A binder for this site on a DUF6522 family protein from Xanthomonadaceae faces a mixed chemical problem. It must satisfy the backbone of an exposed strand, cover the greasy side chains beside it, and accommodate a helix carrying both charges. Here the binder is a nanobody, mutated stepwise from whichever design is the current lead. Every structure and every effect on binding below comes from prediction, not from a laboratory test.

Target: MPTSPIEVSAAPIAQGLDLPLERFRELMETRRITTLCERGTGEDSGTYRFTFYYGKARLRVLTDATGRILQLPVE

Starting nanobody: QVQLQESGGGLVQPGGSLRLSCAASGSSFSTGGMGWYRQTPGNQRELVATISSGGSTKYADSLKGRFTISRENAENTVYLQMNSLKPEDTAIYYCKYWIYITINIRLYYWGQGTQVTVSS

The predicted pose of the binder on its target:
């Protein structure tokens, strides 16, 4: 595990879910949005894939090793 | 619309002081951390100070002793006391809030920024 935290910007995620940022934060903190994080392997080493679930909607993003968004959305 | 609102910036003479505030809107804070960063034109945002949910602080080395970060959890507010200001402290000062999604992964939010100008 890296010694420094991976940091992902909230604003693009909220926009991708079509949510105002304040609403997105409330939903994250009350656990109404859940998150899955998957570490890339092989040719995808050094990347992470995050999936954010809100009701029936989901948003998937790809980041580099520091959490910088490389692709949004990922199909 | 605006989740984090900075205030307290402005024009001040060298040697002066300012106190910046950042108030989070909406529901109560979870166990998140808060911090202050600053940015001059053409440069990336640089760390000024952070404070954990438990009150542990960290400062940029060049600012140690002149700036003090503190938080008031009951008010969802973080402060930056800036003393002995110098012209090189002129910048837009941004508040940052973060929470952990899991142990090593943070989700972060920026405020809108407040201008601090130190000039005679």
């Amino acid at each position: 595990m890296p010694t420094s935290p991976i940091e992902v910007s909230a604003a693009p995620i909220a926009q991708g879910l079509d949510l105002p940022l304040e609403r997105f934060r409330e939903l994250m903190e009350t656990r109404r949005i859940t998150t899955l994080c998957e570490r890339g392997t092989g040719e995808d080493s050094g990347t992470y894939r995050f999936t954010f679930y809100y009701g029936k909607a989901r948003l998937r993003v790809l980041t580099d090793a520091t959490g910088r968004i490389l692709q949004l959305p990922v199909e | 619309q605006v989740q984090l609102q900075e205030s307290g910036g402005g024009l001040v003479q060298p040697g002066g002081s300012l106190r910046l505030s950042c108030a989070a809107s909406g529901s109560s804070f979870s166990t998140g951390g808060m911090g202050w960063y600053r940015q001059t034109p053409g440069n990336q945002r640089e760390l000024v100070a952070t404070i954990s949910s438990g009150g542990s602080t960290k400062y940029a080395d060049s600012l140690k002793g002149r700036f003090t970060i503190s938080r008031e959890n009951a008010e969802n507010t973080v402060y930056l006391q800036m003393n002995s200001l110098k012209p090189e402290d002129t910048a837009i000062y941004y508040c940052k809030y973060w929470i952990y999604i899991t142990i090593n992964i943070r989700l972060y939010y920026w405020g809108q920024g407040t201008q601090v100008t130190v000039s005679s």

Numbering is sequential along each chain rather than by an antibody scheme. At the outset, binder CDR3 residues 104 to 108 run along the target strand around I6 to V8, while CDR1 and nearby framework meet the target helix bearing E22, R25 and E29.

## Variant 1: I99M+Y108D

Following I99M+Y108D, the nanobody is predicted to bind far more weakly. In CDR3, Y108 lay against target E7, V8 and S9, with backbone hydrogen bonds to V8 and A10. D108 keeps only a hydrogen bond to S9. Binder residue 99 moves from target E29 to R25, the pose shifts, and binder K96 loses its salt bridge to target E7. An acid near E7 may upset the strand pairing, though the mutations cannot be separated.

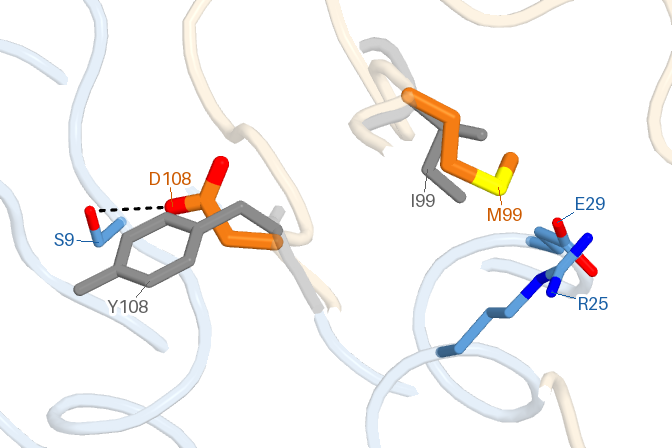
Y108D and I99M near target S9, R25 and E29, with the old binder laid onto the new pose, old side chains gray, new ones orange and target residues blue. These views use one predicted model apiece and draw its polar contacts as dashes; only those that persist from model to model count as bonds in the text.

## Variant 2: K96L+Y100F

For K96L+Y100F, the model expects binding to fall. Leucine cannot replace the salt bridge from K96 to target E7 and makes no steady contact. Binder R106 loses its bridge to E7 too. Y100 only grazed target P5, and F100 has no lasting partner, so lost charge pairing is the likelier cause.

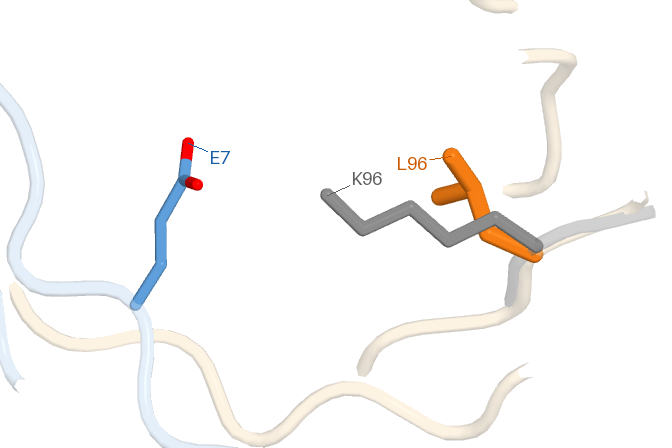
K96L beside target E7.

## Variant 3: I99Q+Y108S

With I99Q+Y108S, the design likely ranks above the current lead as a binder. I99 rested against target E29, whereas Q99 hydrogen-bonds to it, a bond that binder Y97 gives up. S108 sheds the ring's contacts with target V8 and S9 but preserves the backbone pairing and hydrogen-bonds to E7. Neutral polar groups plausibly suit these acidic neighbors, although neither mutation earns the credit alone. Both are carried forward in the new lead.

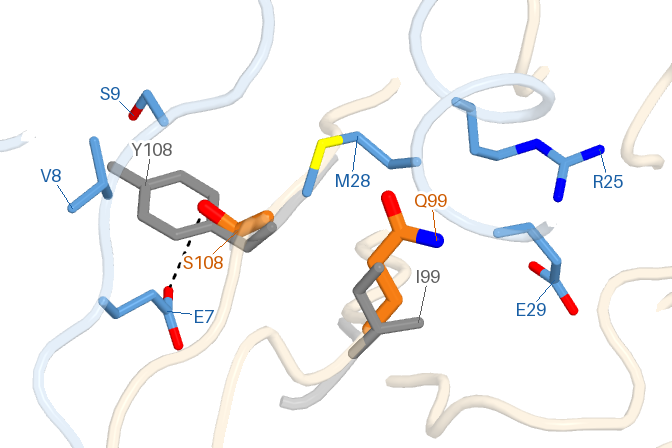
Y108S and I99Q with target E7, V8, S9, R25, M28 and E29.

## Variant 4: Y100F+S108A

Under Y100F+S108A, predicted affinity holds about steady. Each mutation removes a hydroxyl. Position 100 has no steady contact either way, while A108 loses the hydrogen bond to target E7 but still touches it and pairs with the V8 and A10 backbone. The serine hydroxyl therefore seems dispensable. The current lead stays.

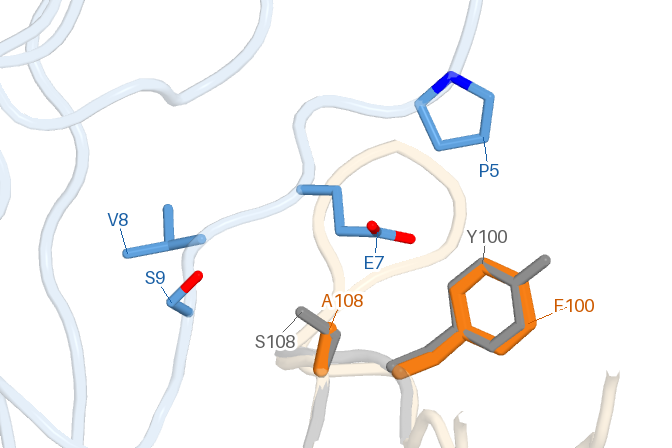
S108A and Y100F near target P5, E7, V8 and S9.

## Variant 5: S27D+I101L

If S27D+I101L is tested, it is expected to come out behind the current lead. In CDR1, D27 keeps the backbone hydrogen bond that serine made to target R25. In CDR3, I101 nestled against target M28, T35 and F52, but L101 reaches only M28. Moving the side chain's branch point may spoil the fit, though the new acid could also contribute.

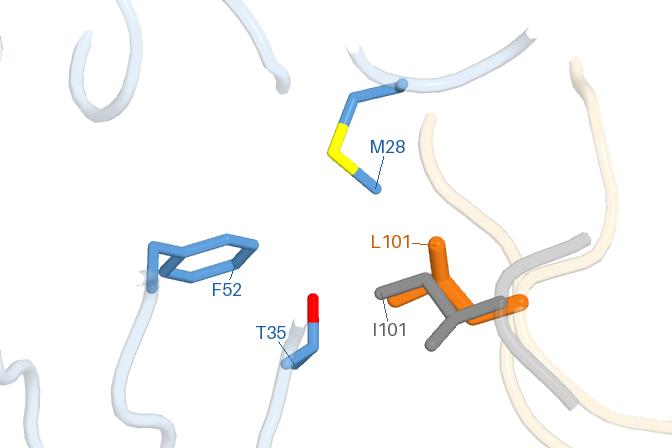
I101L with target M28, T35 and F52.

## Variant 6: F29W+Y100L

For the F29W+Y100L variant, the modelled interface binds worse. Binder W29 leans on target R25 as phenylalanine did, and L100, like tyrosine, has no steady contact. These sites do not explain the decline. Elsewhere, binder R106 and S108 lose their salt bridge and hydrogen bond to target E7, suggesting an indirect disturbance.

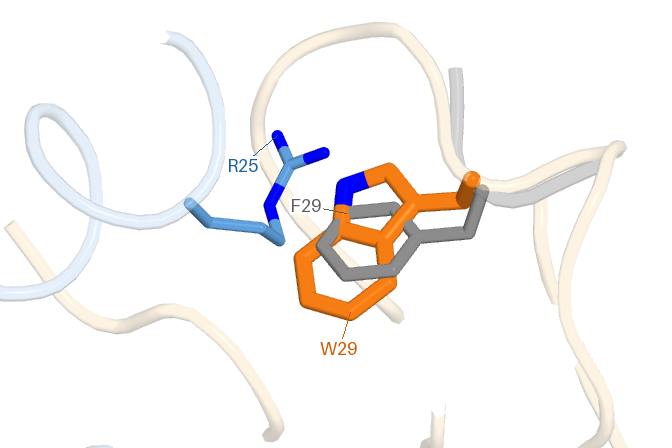
F29W beside target R25.

## Variant 7: Y100F+Y109R

Following Y100F+Y109R, predicted binding is far weaker, and the model cannot place the nanobody reliably. Binder Y109 had covered target A10, L21, F24 and R25. Arginine would bring charge to this largely nonpolar patch, beside another arginine. Because Y100F was tolerated in variant 4, suspicion falls on Y109R.

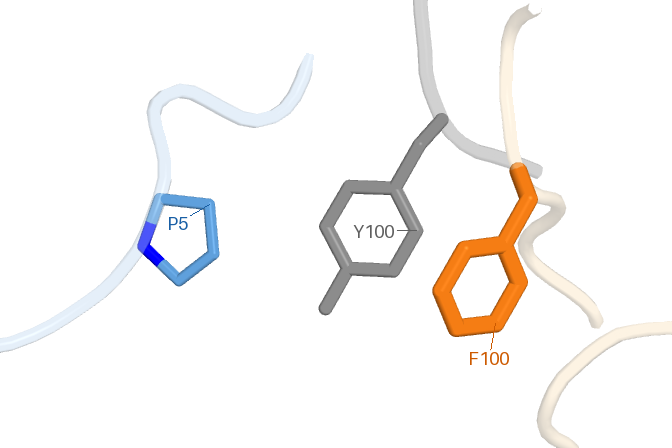
Y100F near target P5, with the variant laid onto the earlier design's pose.

## Variant 8: I101L+R106E

For I101L+R106E, the model expects binding to drop. E106 retains the backbone bonds to target I6 and V8 and the contact with P5, but replaces a salt bridge to E7 with a close approach of like charges. L101 leaves target M28 and T35, touching F50 and F52. Repulsion and altered packing are both plausible costs.

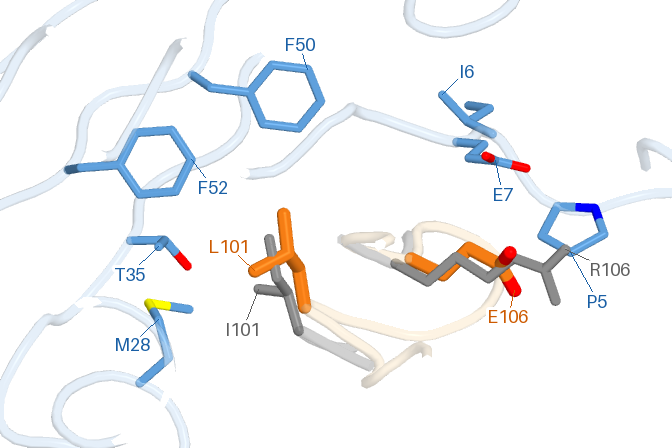
R106E and I101L with target P5, I6, E7, M28, T35, F50 and F52.

## Variant 9: F29M+I103D

With F29M+I103D, the design is predicted to outrank the current lead. Binder M29 takes over the ring's contact with target R25, and binder S25 regains a backbone hydrogen bond to that arginine. Position 103 in CDR3 has no steady contact before or after. Flexible methionine might let CDR1 settle, or aspartate might suit a position away from the interface, but the contacts do not decide this. Both mutations join the lead.

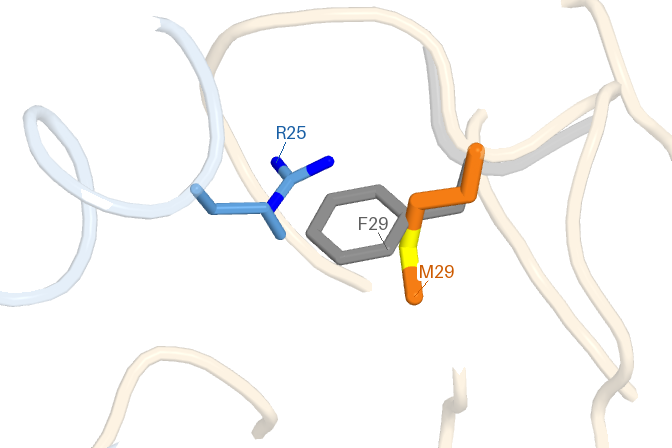
F29M beside target R25.

## Variant 10: Y97D+N104F

Under Y97D+N104F, computed affinity goes down. Binder residue 97 trades ring packing on target R25 for a salt bridge. F104 keeps the backbone bond to target I6 and adds contacts with M1, P2 and C37. Meanwhile, binder S25 and S27 lose their backbone bonds to R25, and binder T31 loses its bond to target E29. The attractive new contacts may come at the expense of the grip on the helix.

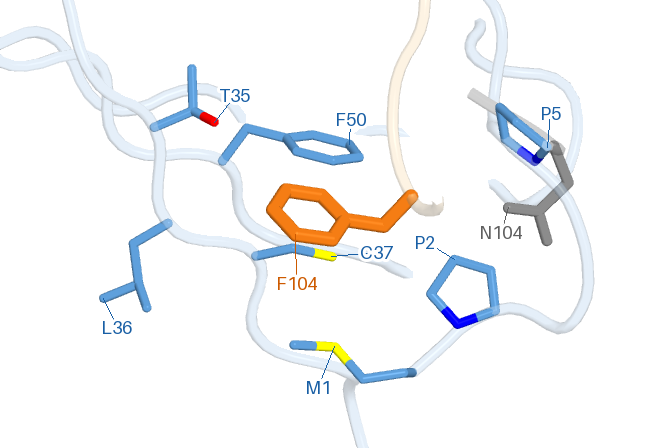
N104F with target M1, P2, P5, T35, L36, C37 and F50, with the old binder laid onto the new pose.

## Variant 11: S28I+N104Y

If S28I+N104Y is tested, the prediction puts it behind the current lead. Binder residue 28 only brushes the helix in either form. Y104 retains the backbone bond to target I6, adds packing on M1, P2, C37 and F50, and hydrogen-bonds to T35. However, binder I101 loses target T35, I105 shifts from I6 toward V8 and F52, and binder S25 releases R25. As in variant 10, a ring at 104 may unsettle more than it adds.

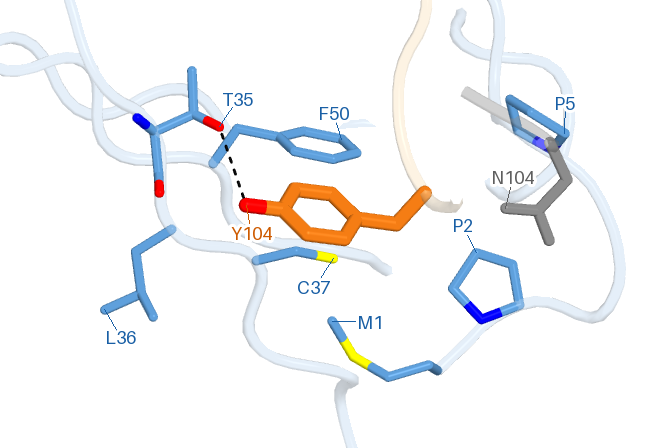
N104Y with target M1, P2, P5, T35, L36, C37 and F50, with the old binder laid onto the new pose.

## Variant 12: I105W+S108W

For the I105W+S108W variant, the interface is predicted to bind far worse. I105 sat against target I6, C37 and F50, while S108 paired with the strand. The nanobody now adopts a different pose, with both tryptophans against target E38, R39 and Y48, and W108 bonding to the R39 and T41 backbone. The original arrangement probably cannot house this much bulk, and extensive contacts elsewhere are no evidence of improvement.

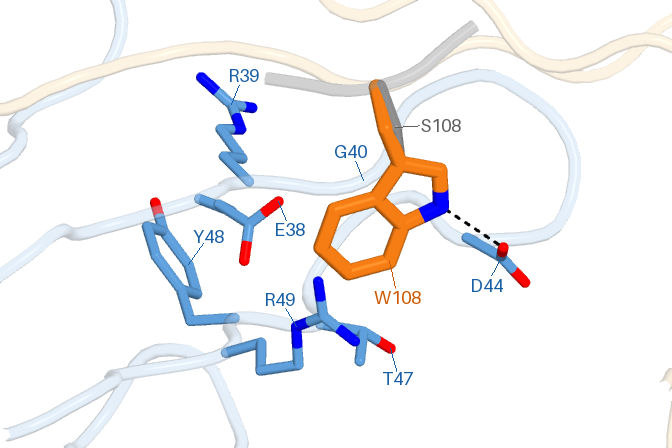
S108W with target E38, R39, G40, D44, T47, Y48 and R49, with the old binder laid onto the new pose.

## Variant 13: N104R+Y109D

Following N104R+Y109D, the nanobody is expected to bind far more weakly, and no trustworthy pose emerges. N104 had bonded to the target I6 backbone, and Y109 had covered the patch around L21 and F24. R104 may contribute, but charges of either sign at 109 now accompany a severe decline, suggesting that this patch needs nonpolar cover.

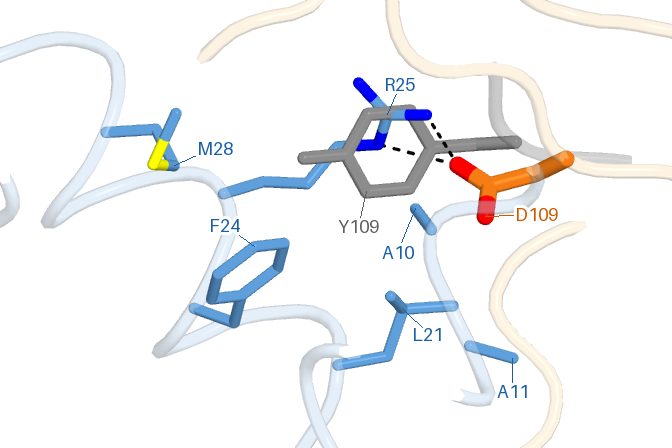
Y109D with target A10, A11, L21, F24, R25 and M28.

## Variant 14: S30E+T31S

For S30E+T31S, the model expects binding to stay about the same. In CDR1, position 30 remains without a steady contact, and S31 preserves threonine's hydrogen bond to target E29, so the methyl group appears unnecessary. Binder S25 gains a hydrogen bond to target E22 without evident benefit. The current lead stays.

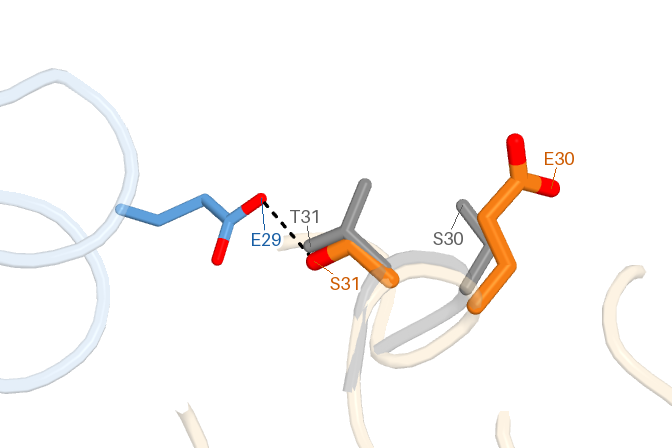
T31S and S30E near target E29.

## Variant 15: I101L+N104S

With I101L+N104S, the design likely ranks below the current lead in the model. S104 keeps the backbone bond to target I6. L101 exchanges target M28, T35 and F52 for F50 alone, and binder L107 also loses F52. Every variant containing I101L has lost contact with T35 and declined, which implicates it, although it always had a companion mutation.

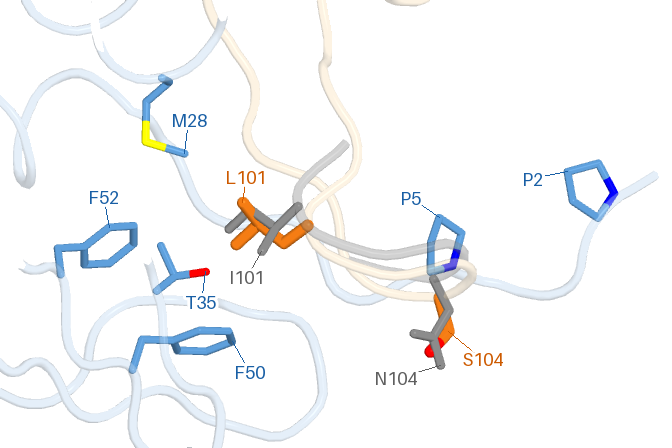
I101L and N104S with target P2, P5, M28, T35, F50 and F52.

## Variant 16: S30E+G33D

Under S30E+G33D, predicted affinity goes up. Neither CDR1 position has a steady target contact before or after. Elsewhere, binder Q3 meets target R25, S25 hydrogen-bonds to E22, and W98 hydrogen-bonds to E7. Each of these also appeared in a variant that did not improve, so contacts leave the gain unexplained. Since S30E brought no gain alongside T31S, G33D may be responsible, perhaps by shaping the loops. Both mutations enter the lead.

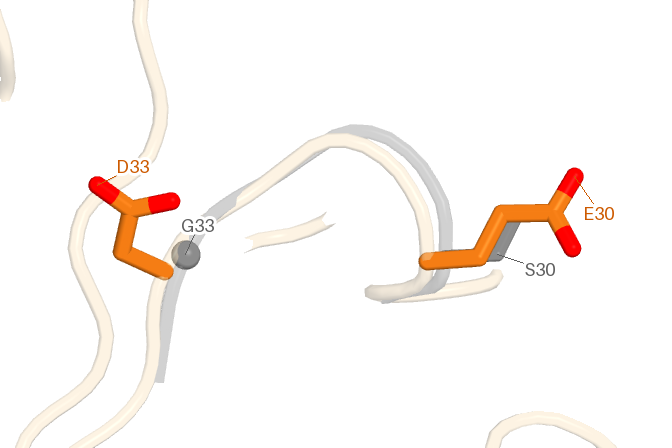
S30E and G33D, with no target residue close enough to be drawn.

## Variant 17: Y97K+L107R

If Y97K+L107R is tested, it is predicted to fall far behind the current lead, and the model finds no dependable placement. Binder L107 had filled the space among target V8, A10, F24, M28 and F52, while Y97 lay on R25. Burying arginine in that hydrophobic pocket and setting lysine beside a positive charge would both be unfavorable, so either could be responsible.

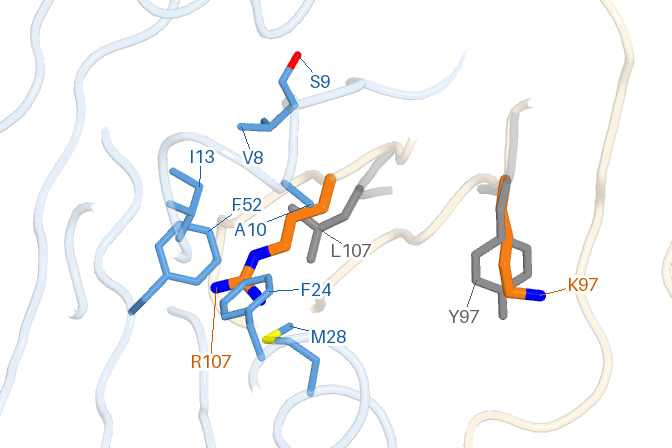
L107R and Y97K with target V8, S9, A10, I13, F24, M28 and F52, with the variant laid onto the earlier design's pose.

## Variant 18: S27R+R106K

For the S27R+R106K variant, the computed interface binds far worse. Binder R27 keeps its backbone bond to target R25 and its contact with E26, but loses E29. K106 stays paired with the strand yet loses target P5 and the salt bridge to E7. Binder Q3 and S25 also lose bonds to the helix, and I105 leaves target I6. Positive charge alone may not replace arginine's reach and flat guanidinium group, though S27R could share the cost.

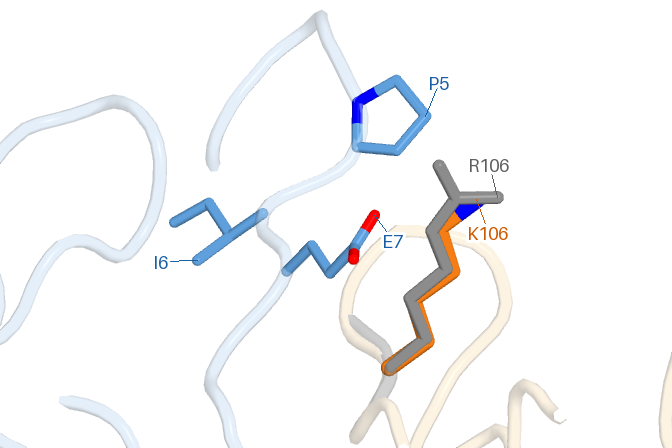
R106K with target P5, I6 and E7.

## The resulting design

The best design overall is variant 16, carrying F29M+S30E+G33D+I99Q+I103D+Y108S. It is predicted to bind far better than the start, with a confidently modelled interface. In it, binder Q99 hydrogen-bonds to the target R25 backbone, and binder T31 supplies the bond to E29.

Final nanobody: QVQLQESGGGLVQPGGSLRLSCAASGSSMETGDMGWYRQTPGNQRELVATISSGGSTKYADSLKGRFTISRENAENTVYLQMNSLKPEDTAIYYCKYWQYITDNIRLSYWGQGTQVTVSS

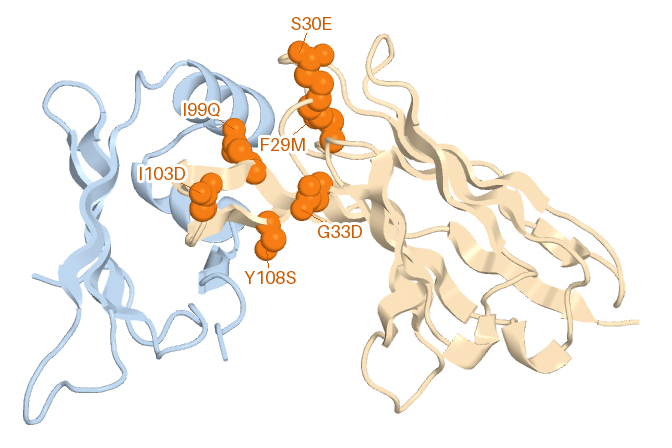
The whole final complex, with the target pale blue, the binder pale orange and side chains that differ from the start as orange spheres.

The predictions favor a CDR3 whose backbone pairs with target I6, V8 and A10 through binder residues 104, 106 and 108. Beside that strand, they favor isoleucine at 101 and 105, leucine at 107 and tyrosine at 109 to cover the hydrophobic surface. Target E7 is best met by binder K96 and R106, with a small neutral serine or alanine at 108. Along the helix, the favored arrangement has binder Y97 and M29 against target R25, CDR1 backbone bonds to E22 and R25, glutamine at 99, and a hydroxyl at 31 for target E29. Acids are accommodated at 30, 33 and 103, which make no steady target contact.

Since mutations came in pairs, the warnings are inferences. The predictions argue against charge at 97, 107 or 109, acids beside target E7, rings at 104, and tryptophans at 105 and 108 together. Even I101L and R106K look risky, as does any new contact won by displacing the existing ones.